# Nanobody variants against YqjI

The target was the bacterial transcriptional regulator YqjI.

Target sequence: MNSQLFAGTLEMLILELVSEGPTYGYEITQQVTNRSSNEFELKEGSLYPALHKMQRKKLLKSFWREVDGRRRKYYELTIQGQKALNEKRQEWKQFSSAIDRILGAQSGLA

Starting nanobody, numbered sequentially along the chain: QVQLVESGGGLVQAGGSLRLSCAASGFTVSSYDVAWFRRAPGKEREFVAAIDLFDGRLFYTDSVKGRFTISRDHAKNTVSLQMNSLRPEDTAVYYCATTDGGDEFGYWGQGTRVTVSA

Co-folded model of the target and the binder:
Amino acid sequence: MNSQLFAGTLEMLILELVSEGPTYGYEITQQVTNRSSNEFELKEGSLYPALHKMQRKKLLKSFWREVDGRRRKYYELTIQGQKALNEKRQEWKQFSSAIDRILGAQSGLA
Amino acid sequence: QVQLVESGGGLVQAGGSLRLSCAASGFTVSSYDVAWFRRAPGKEREFVAAIDLFDGRLFYTDSVKGRFTISRDHAKNTVSLQMNSLRPEDTAVYYCATTDGGDEFGYWGQGTRVTVSA
């Protein structure tokens, strides 16, 4: 999968995954890989800068949880984050529909 | 390379104070989560104090609240743990740790020994 295309959707994907409940960075990488049937490879070097940027934008907030004697940083969605997710989903629908119309939407219309 | 070097440990009588310091290299202490952990003889390593990456909030385990203070020094690129009103139960090797932007603390110093005598 083209890395530039994937990078353009990363914030939306993170918002979607975190909207399902509090989660942590490594789990996000696994979910992206699993749900995309290995089409997307999300590396830690791309993920954590995105998470921290989204924290600064108030789209996510973090907290610590004790897991197996270790402290793990979790992320959860804020009200602003949920609003951003809703907007990005709508933008994606418009974008993908426009692309489909150019590439051959006449077959789907028929 | 991320490196952490602790200092300031030693022998102190109960009720006394010590200040631990952690010198960091390979990263800026304000850019990552930073914490102190300790391991008492015969016990598992336990969390002591942390500074949150996002907002600089301070977290302490219950047994040290009001006695210990974690802080960062940008100019020296160090993290400190001021330990007051020390008790024999605080006897442990103290470790400085960082997440380096990950989910868990993965980078650790060698530790500095604190012994609190009755």

All structures and outcomes here were computed, and none was measured experimentally.

## 1. L53S

Binder L53, in CDR2, rested against target H52. With serine there, the design was predicted to bind far more loosely than the start, which remained the running best. No reliable bound arrangement emerged. Serine was probably too small and polar to cover the histidine ring as leucine had.

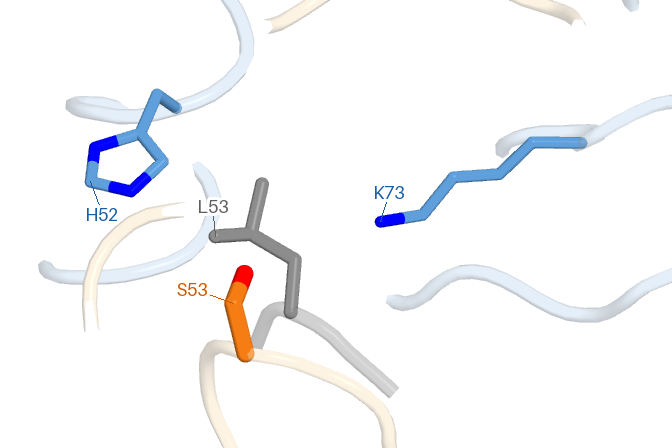
L53S is shown near target H52 and K73, with the old side chain gray, the new one orange and target residues blue. Only one of the repeated predictions is pictured each time, with dashes for its possible hydrogen bonds; the discussion ignores those that don't recur across predictions.

## 2. G102L and D103S

In CDR3, binder G102 grazed target Y48. Binder D103 lay against target Y24, G25 and Y48, hydrogen bonding to Y48 and the backbones of G25, Y26 and K73. Computed binding was much weaker, and the design was dropped without a dependable pose. Serine may have failed to sustain the carboxylate's bonds, or leucine may have crowded the loop.

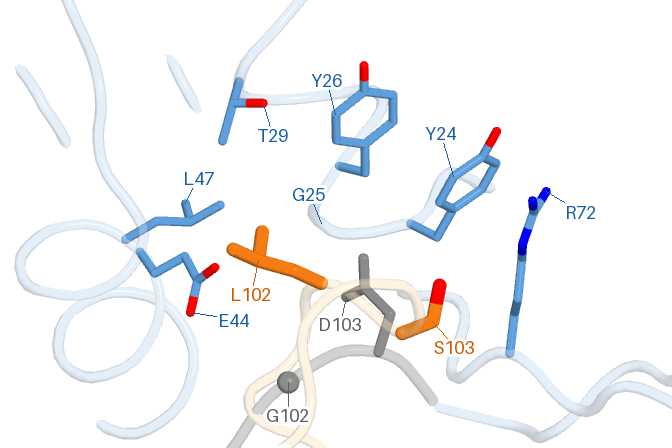
D103S and G102L are shown with target residues including Y24, G25 and Y26.

## 3. E104T and F105M

Further along CDR3, binder E104 formed salt bridges with target R70 and R72, while binder F105 leaned on target W64. Predicted affinity fell steeply, and neither replacement was kept. The binder could not be placed with confidence. Losing the negative charge, the aromatic ring or both could have been responsible.

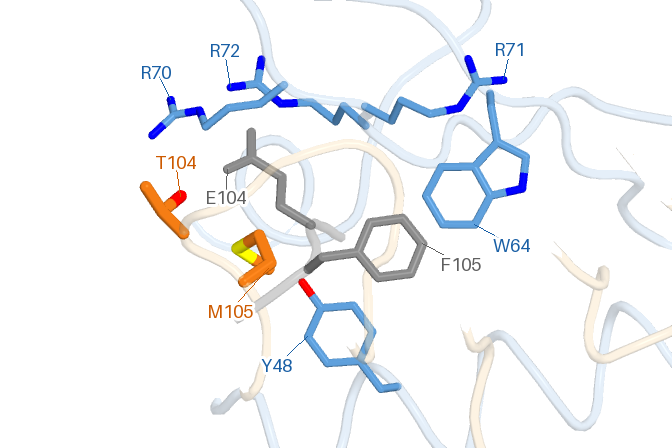
E104T and F105M are overlaid on the earlier pose, near target W64, R70 and R72.

## 4. F54N and T99N

Binder F54, in CDR2, touched target R56, and binder T99, in CDR3, touched target W64. The design was predicted to bind more tightly and became the running best.

N54 met target H52, Q55 and R56 and hydrogen bonded to Q55, whereas N99 only brushed target W64 and K73. Binder R57 also gained a hydrogen bond to target S62. A smaller residue at 54 may have suited this polar helix, although the two replacements were not separated.

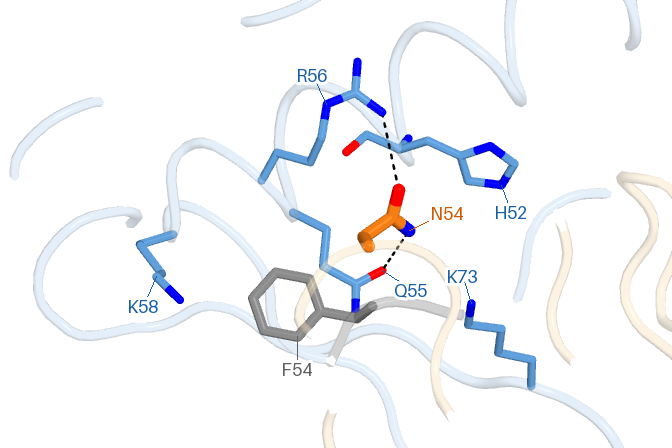
F54N is shown with target residues including H52, Q55 and R56.

## 5. D33R and R57G

Binder D33, in CDR1, sat against target W64 and formed a salt bridge with target K73. Binder R57, in CDR2, hydrogen bonded to target S62. Modelled binding weakened sharply, leaving no credible pose, and the running best stood. Arginine at 33 would probably have repelled the lysine, while glycine removed the side chain that had reached S62.

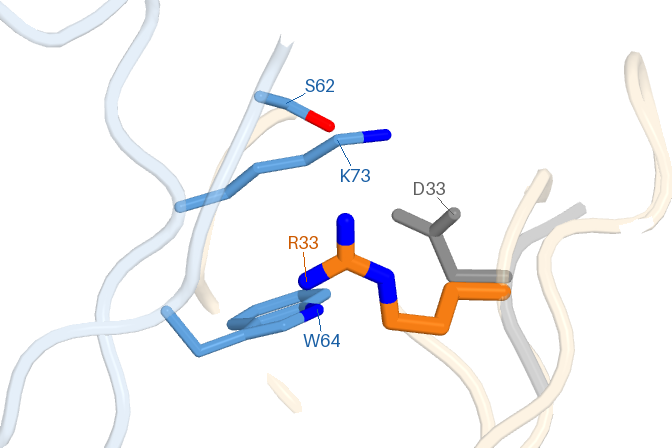
D33R is overlaid on the earlier pose, beside target S62, W64 and K73.

## 6. D55Q and D103Q

Binder D55, in CDR2, made only glancing contact with target Q55, while binder D103 held the hydrogen bonds around target G25, Y26 and Y48. A large loss of affinity was predicted, and the pair was discarded. New contacts could not be assigned reliably. As in design 2, suspicion fell on the loss of D103, since a short carboxylate suits backbone amides at the start of a helix, but neither design changed it alone.

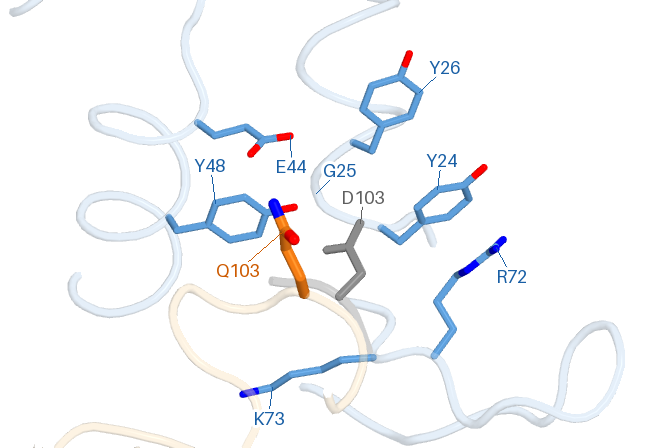
D103Q is overlaid on the earlier pose, near target Y24, G25, Y26 and Y48.

## 7. R57E and F105M

Binder R57 hydrogen bonded to target S62, and binder F105 lay against target W64. The design was expected to bind far more loosely than the running best and was set aside. Its placement was uncertain. F105M had also appeared in design 3, suggesting that the tryptophan preferred an aromatic partner, though the charge reversal at 57 could have contributed.

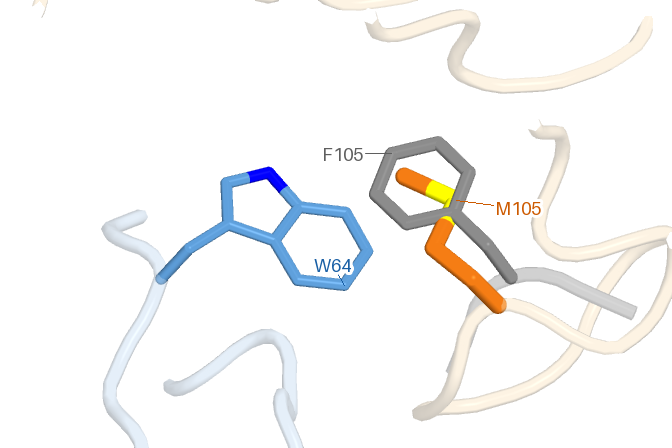
F105M is shown beside target W64.

## 8. D33N

Binder D33 contacted target W64 and paired its charge with target K73. This single replacement gave much weaker computed binding and was not retained. No trustworthy pose remained. Because asparagine has nearly the shape of aspartate without its charge, the salt bridge was probably the important loss.

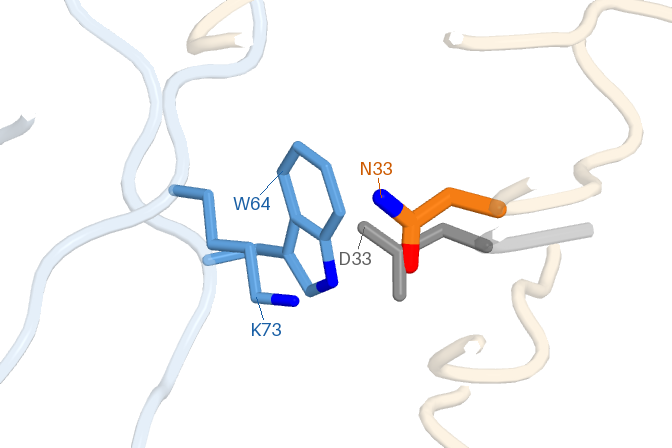
D33N is shown with target W64 and K73.

## 9. N54E and E104Q

Binder N54 touched target H52, Q55 and R56, with a hydrogen bond to Q55, and binder E104 paired with target R70 and R72. Predicted affinity dropped heavily, so design 4 remained the running best. The complex was too uncertain to read. Neutral glutamine could not keep the salt bridges, and glutamate at 54 may have fitted poorly against the helix.

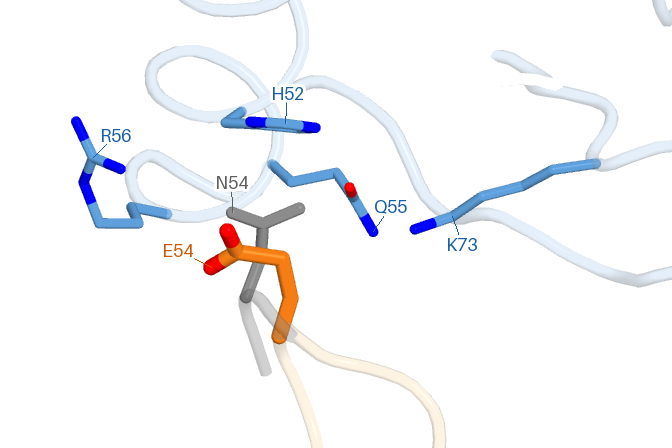
N54E is shown with target H52, Q55, R56 and K73.

## 10. D100L

Binder D100, in CDR3, had no consistent contact with the target. The leucine design was predicted to bind more tightly and became the running best. L100 made no lasting contact either, and a hydrogen bond from binder R57 to target S62 disappeared. The contacts did not explain the gain, though an effect on loop shape was possible.

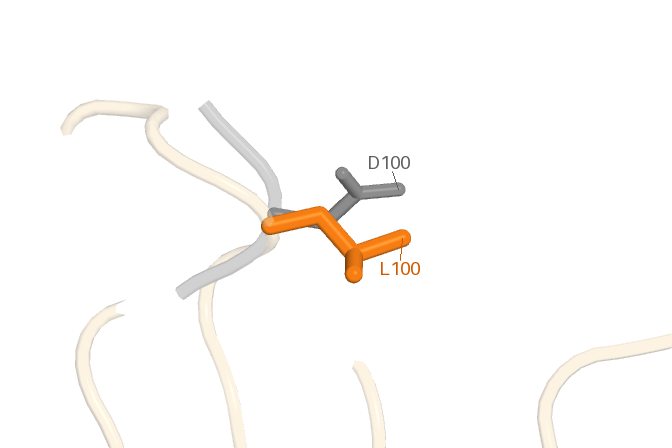
D100L is shown with no target residue near enough to draw.

## 11. V34M and N54A

Binder V34, in CDR1, made no stable target contact. Binder N54 now touched target H52 and Q55, hydrogen bonding to the latter. Computed binding strengthened, and both replacements entered the running best.

M34 likewise had no regular partner, A54 nestled against target Q55, and binder R57 gained contact with target K61. The hydrogen bond at 54 therefore seemed dispensable. The gain could have come from alanine's compact fit or from methionine altering the packing within the nanobody.

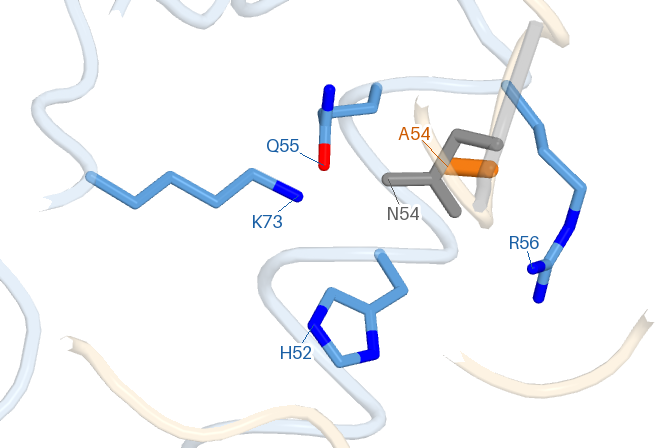
N54A is shown with target H52, Q55, R56 and K73.

## 12. D33G and E104D

Binder D33 touched target W64 and paired with K73, while binder E104 bridged target R70 and R72. Predicted affinity declined, and the design was not carried forward.

G33 only skimmed W64 and lost the salt bridge. D104 touched both arginines but formed a salt bridge only with R72, probably because of its shorter reach. Binder S31 and D55 gained hydrogen bonds to target H52 and Q55, respectively, while binder L53 and R57 lost their packing on target H52 and K61. The new bonds apparently did not repay the losses.

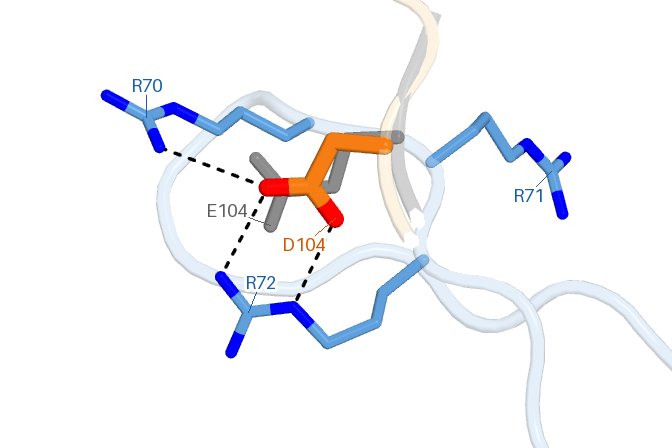
E104D is shown with target R70, R71 and R72.

## 13. D52K and R57K

Binder D52, in CDR2, hydrogen bonded to target Q55 and S62 and formed a salt bridge with K73. Binder R57 bonded to the target S62 backbone and lay against K61 despite their like charges. The design was predicted to bind far more loosely, and the running best held.

K52 reached the S62 backbone and W64 of the target, but K57 had no persistent contact, and binder D33 lost its packing against K73. Putting a positive charge where an acid had paired with K73 was a likely cause, though R57K may have shared the cost.

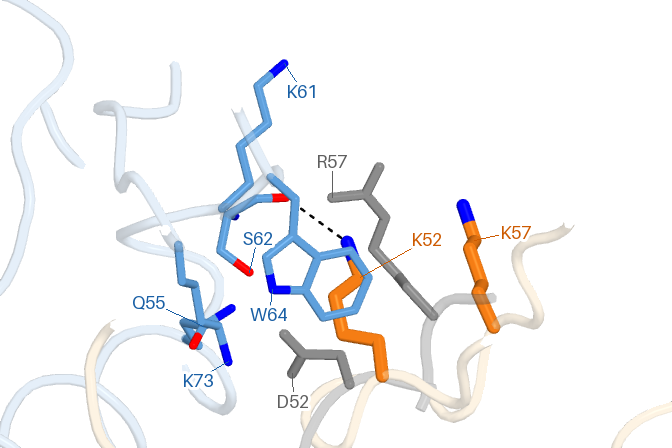
D52K and R57K are shown with target Q55, K61, S62, W64 and K73.

## 14. D52E and G102A

Binder D52 linked target Q55, S62 and K73, and binder G102 lightly touched target Y48. Computed binding was weaker, and neither replacement was kept. E52 hydrogen bonded to target S62 and W64 but lost the links to Q55 and K73, while A102 still only grazed Y48. Length as well as charge appeared to matter at 52, although alanine could also have strained CDR3.

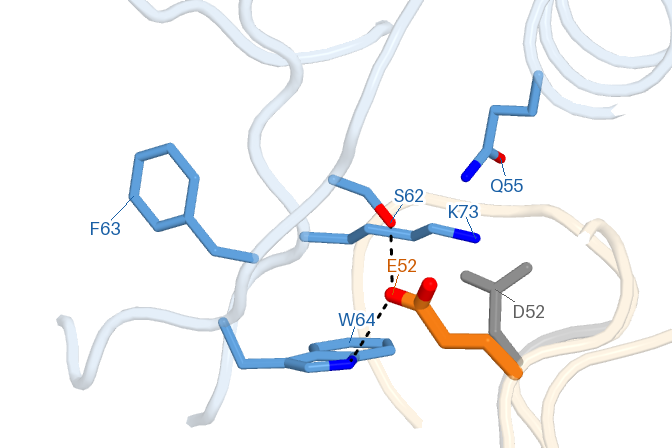
D52E is shown with target residues including Q55, S62, W64 and K73.

## 15. D55H and F59W

In CDR2, binder D55 scarcely reached target Q55, and binder F59 rested on target W64. A loss of affinity was predicted, leaving the running best unchanged.

H55 bonded to the target Q55 backbone and touched K58, while W59 covered target F63 and W64. Binder N99 gained packing on W64, but binder R57 lost its packing on target K61. The added contacts brought no net benefit, and the reason was unclear.

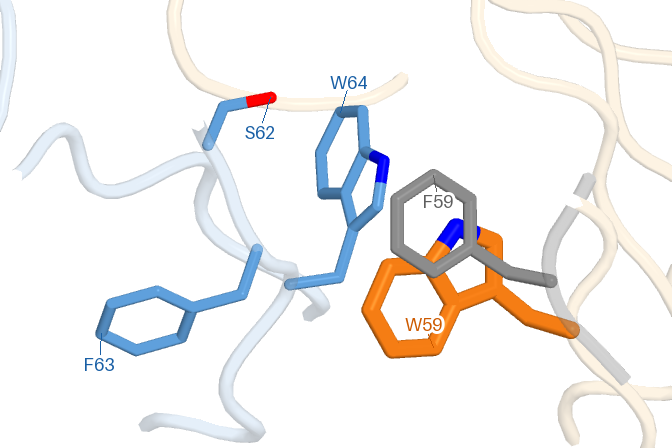
F59W is shown with target S62, F63 and W64.

## 16. E104Q

Binder E104 formed salt bridges with target R70 and R72. With glutamine as the only replacement, the design was predicted to bind more loosely than the running best and was dropped. Q104 still lay against both arginines, but the salt bridges were gone, suggesting that charge mattered beyond shape. The penalty was smaller than in design 9, which also carried N54E and had a different parent.

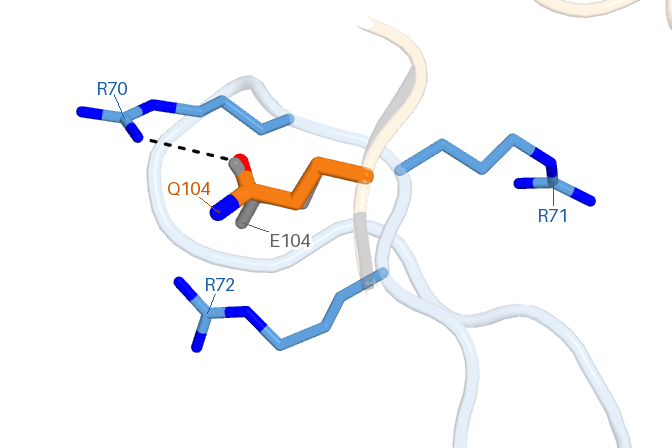
E104Q is shown with target R70, R71 and R72.

## Overall best design

Design 11 ranked highest, carrying V34M, F54A, T99N and D100L relative to the start. Its predicted binding was far better than the start's, and its interface was modelled with moderate confidence.

Final sequence: QVQLVESGGGLVQAGGSLRLSCAASGFTVSSYDMAWFRRAPGKEREFVAAIDLADGRLFYTDSVKGRFTISRDHAKNTVSLQMNSLRPEDTAVYYCATNLGGDEFGYWGQGTRVTVSA

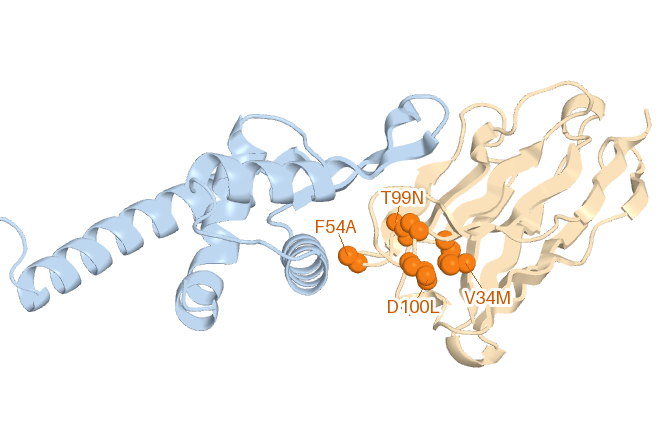
The whole final complex is shown with the target pale blue, the binder pale orange and side chains that differ from the start as orange spheres.

## What the predictions favored

The predictions favored acidic binder residues facing the target's basic strand: aspartates at 33 and 52 for K73, and glutamate at 104 for R70 and R72. Binder D103 supplied hydrogen bonds around target G25, Y26 and Y48. Single replacements supported the need for charge at 33 and 104, whereas the evidence for 52 and 103 came from pairs.

Around these acids, binder F59 and F105 offered aromatic rings to target W64, L53 gave nonpolar cover to target H52, and R57 reached target K61 and S62. Framework F37 and F47 met target R71 but were never varied. Leucine was favored at binder position 100 without a steady contact, and alanine at 54 was favored in company with M34.

The changes to avoid, by these predictions, were neutralizing or reversing the interface acids, altering their length, and shrinking L53 to serine. Designs that replaced R57, F59 or F105 also fared worse, though always alongside a second replacement.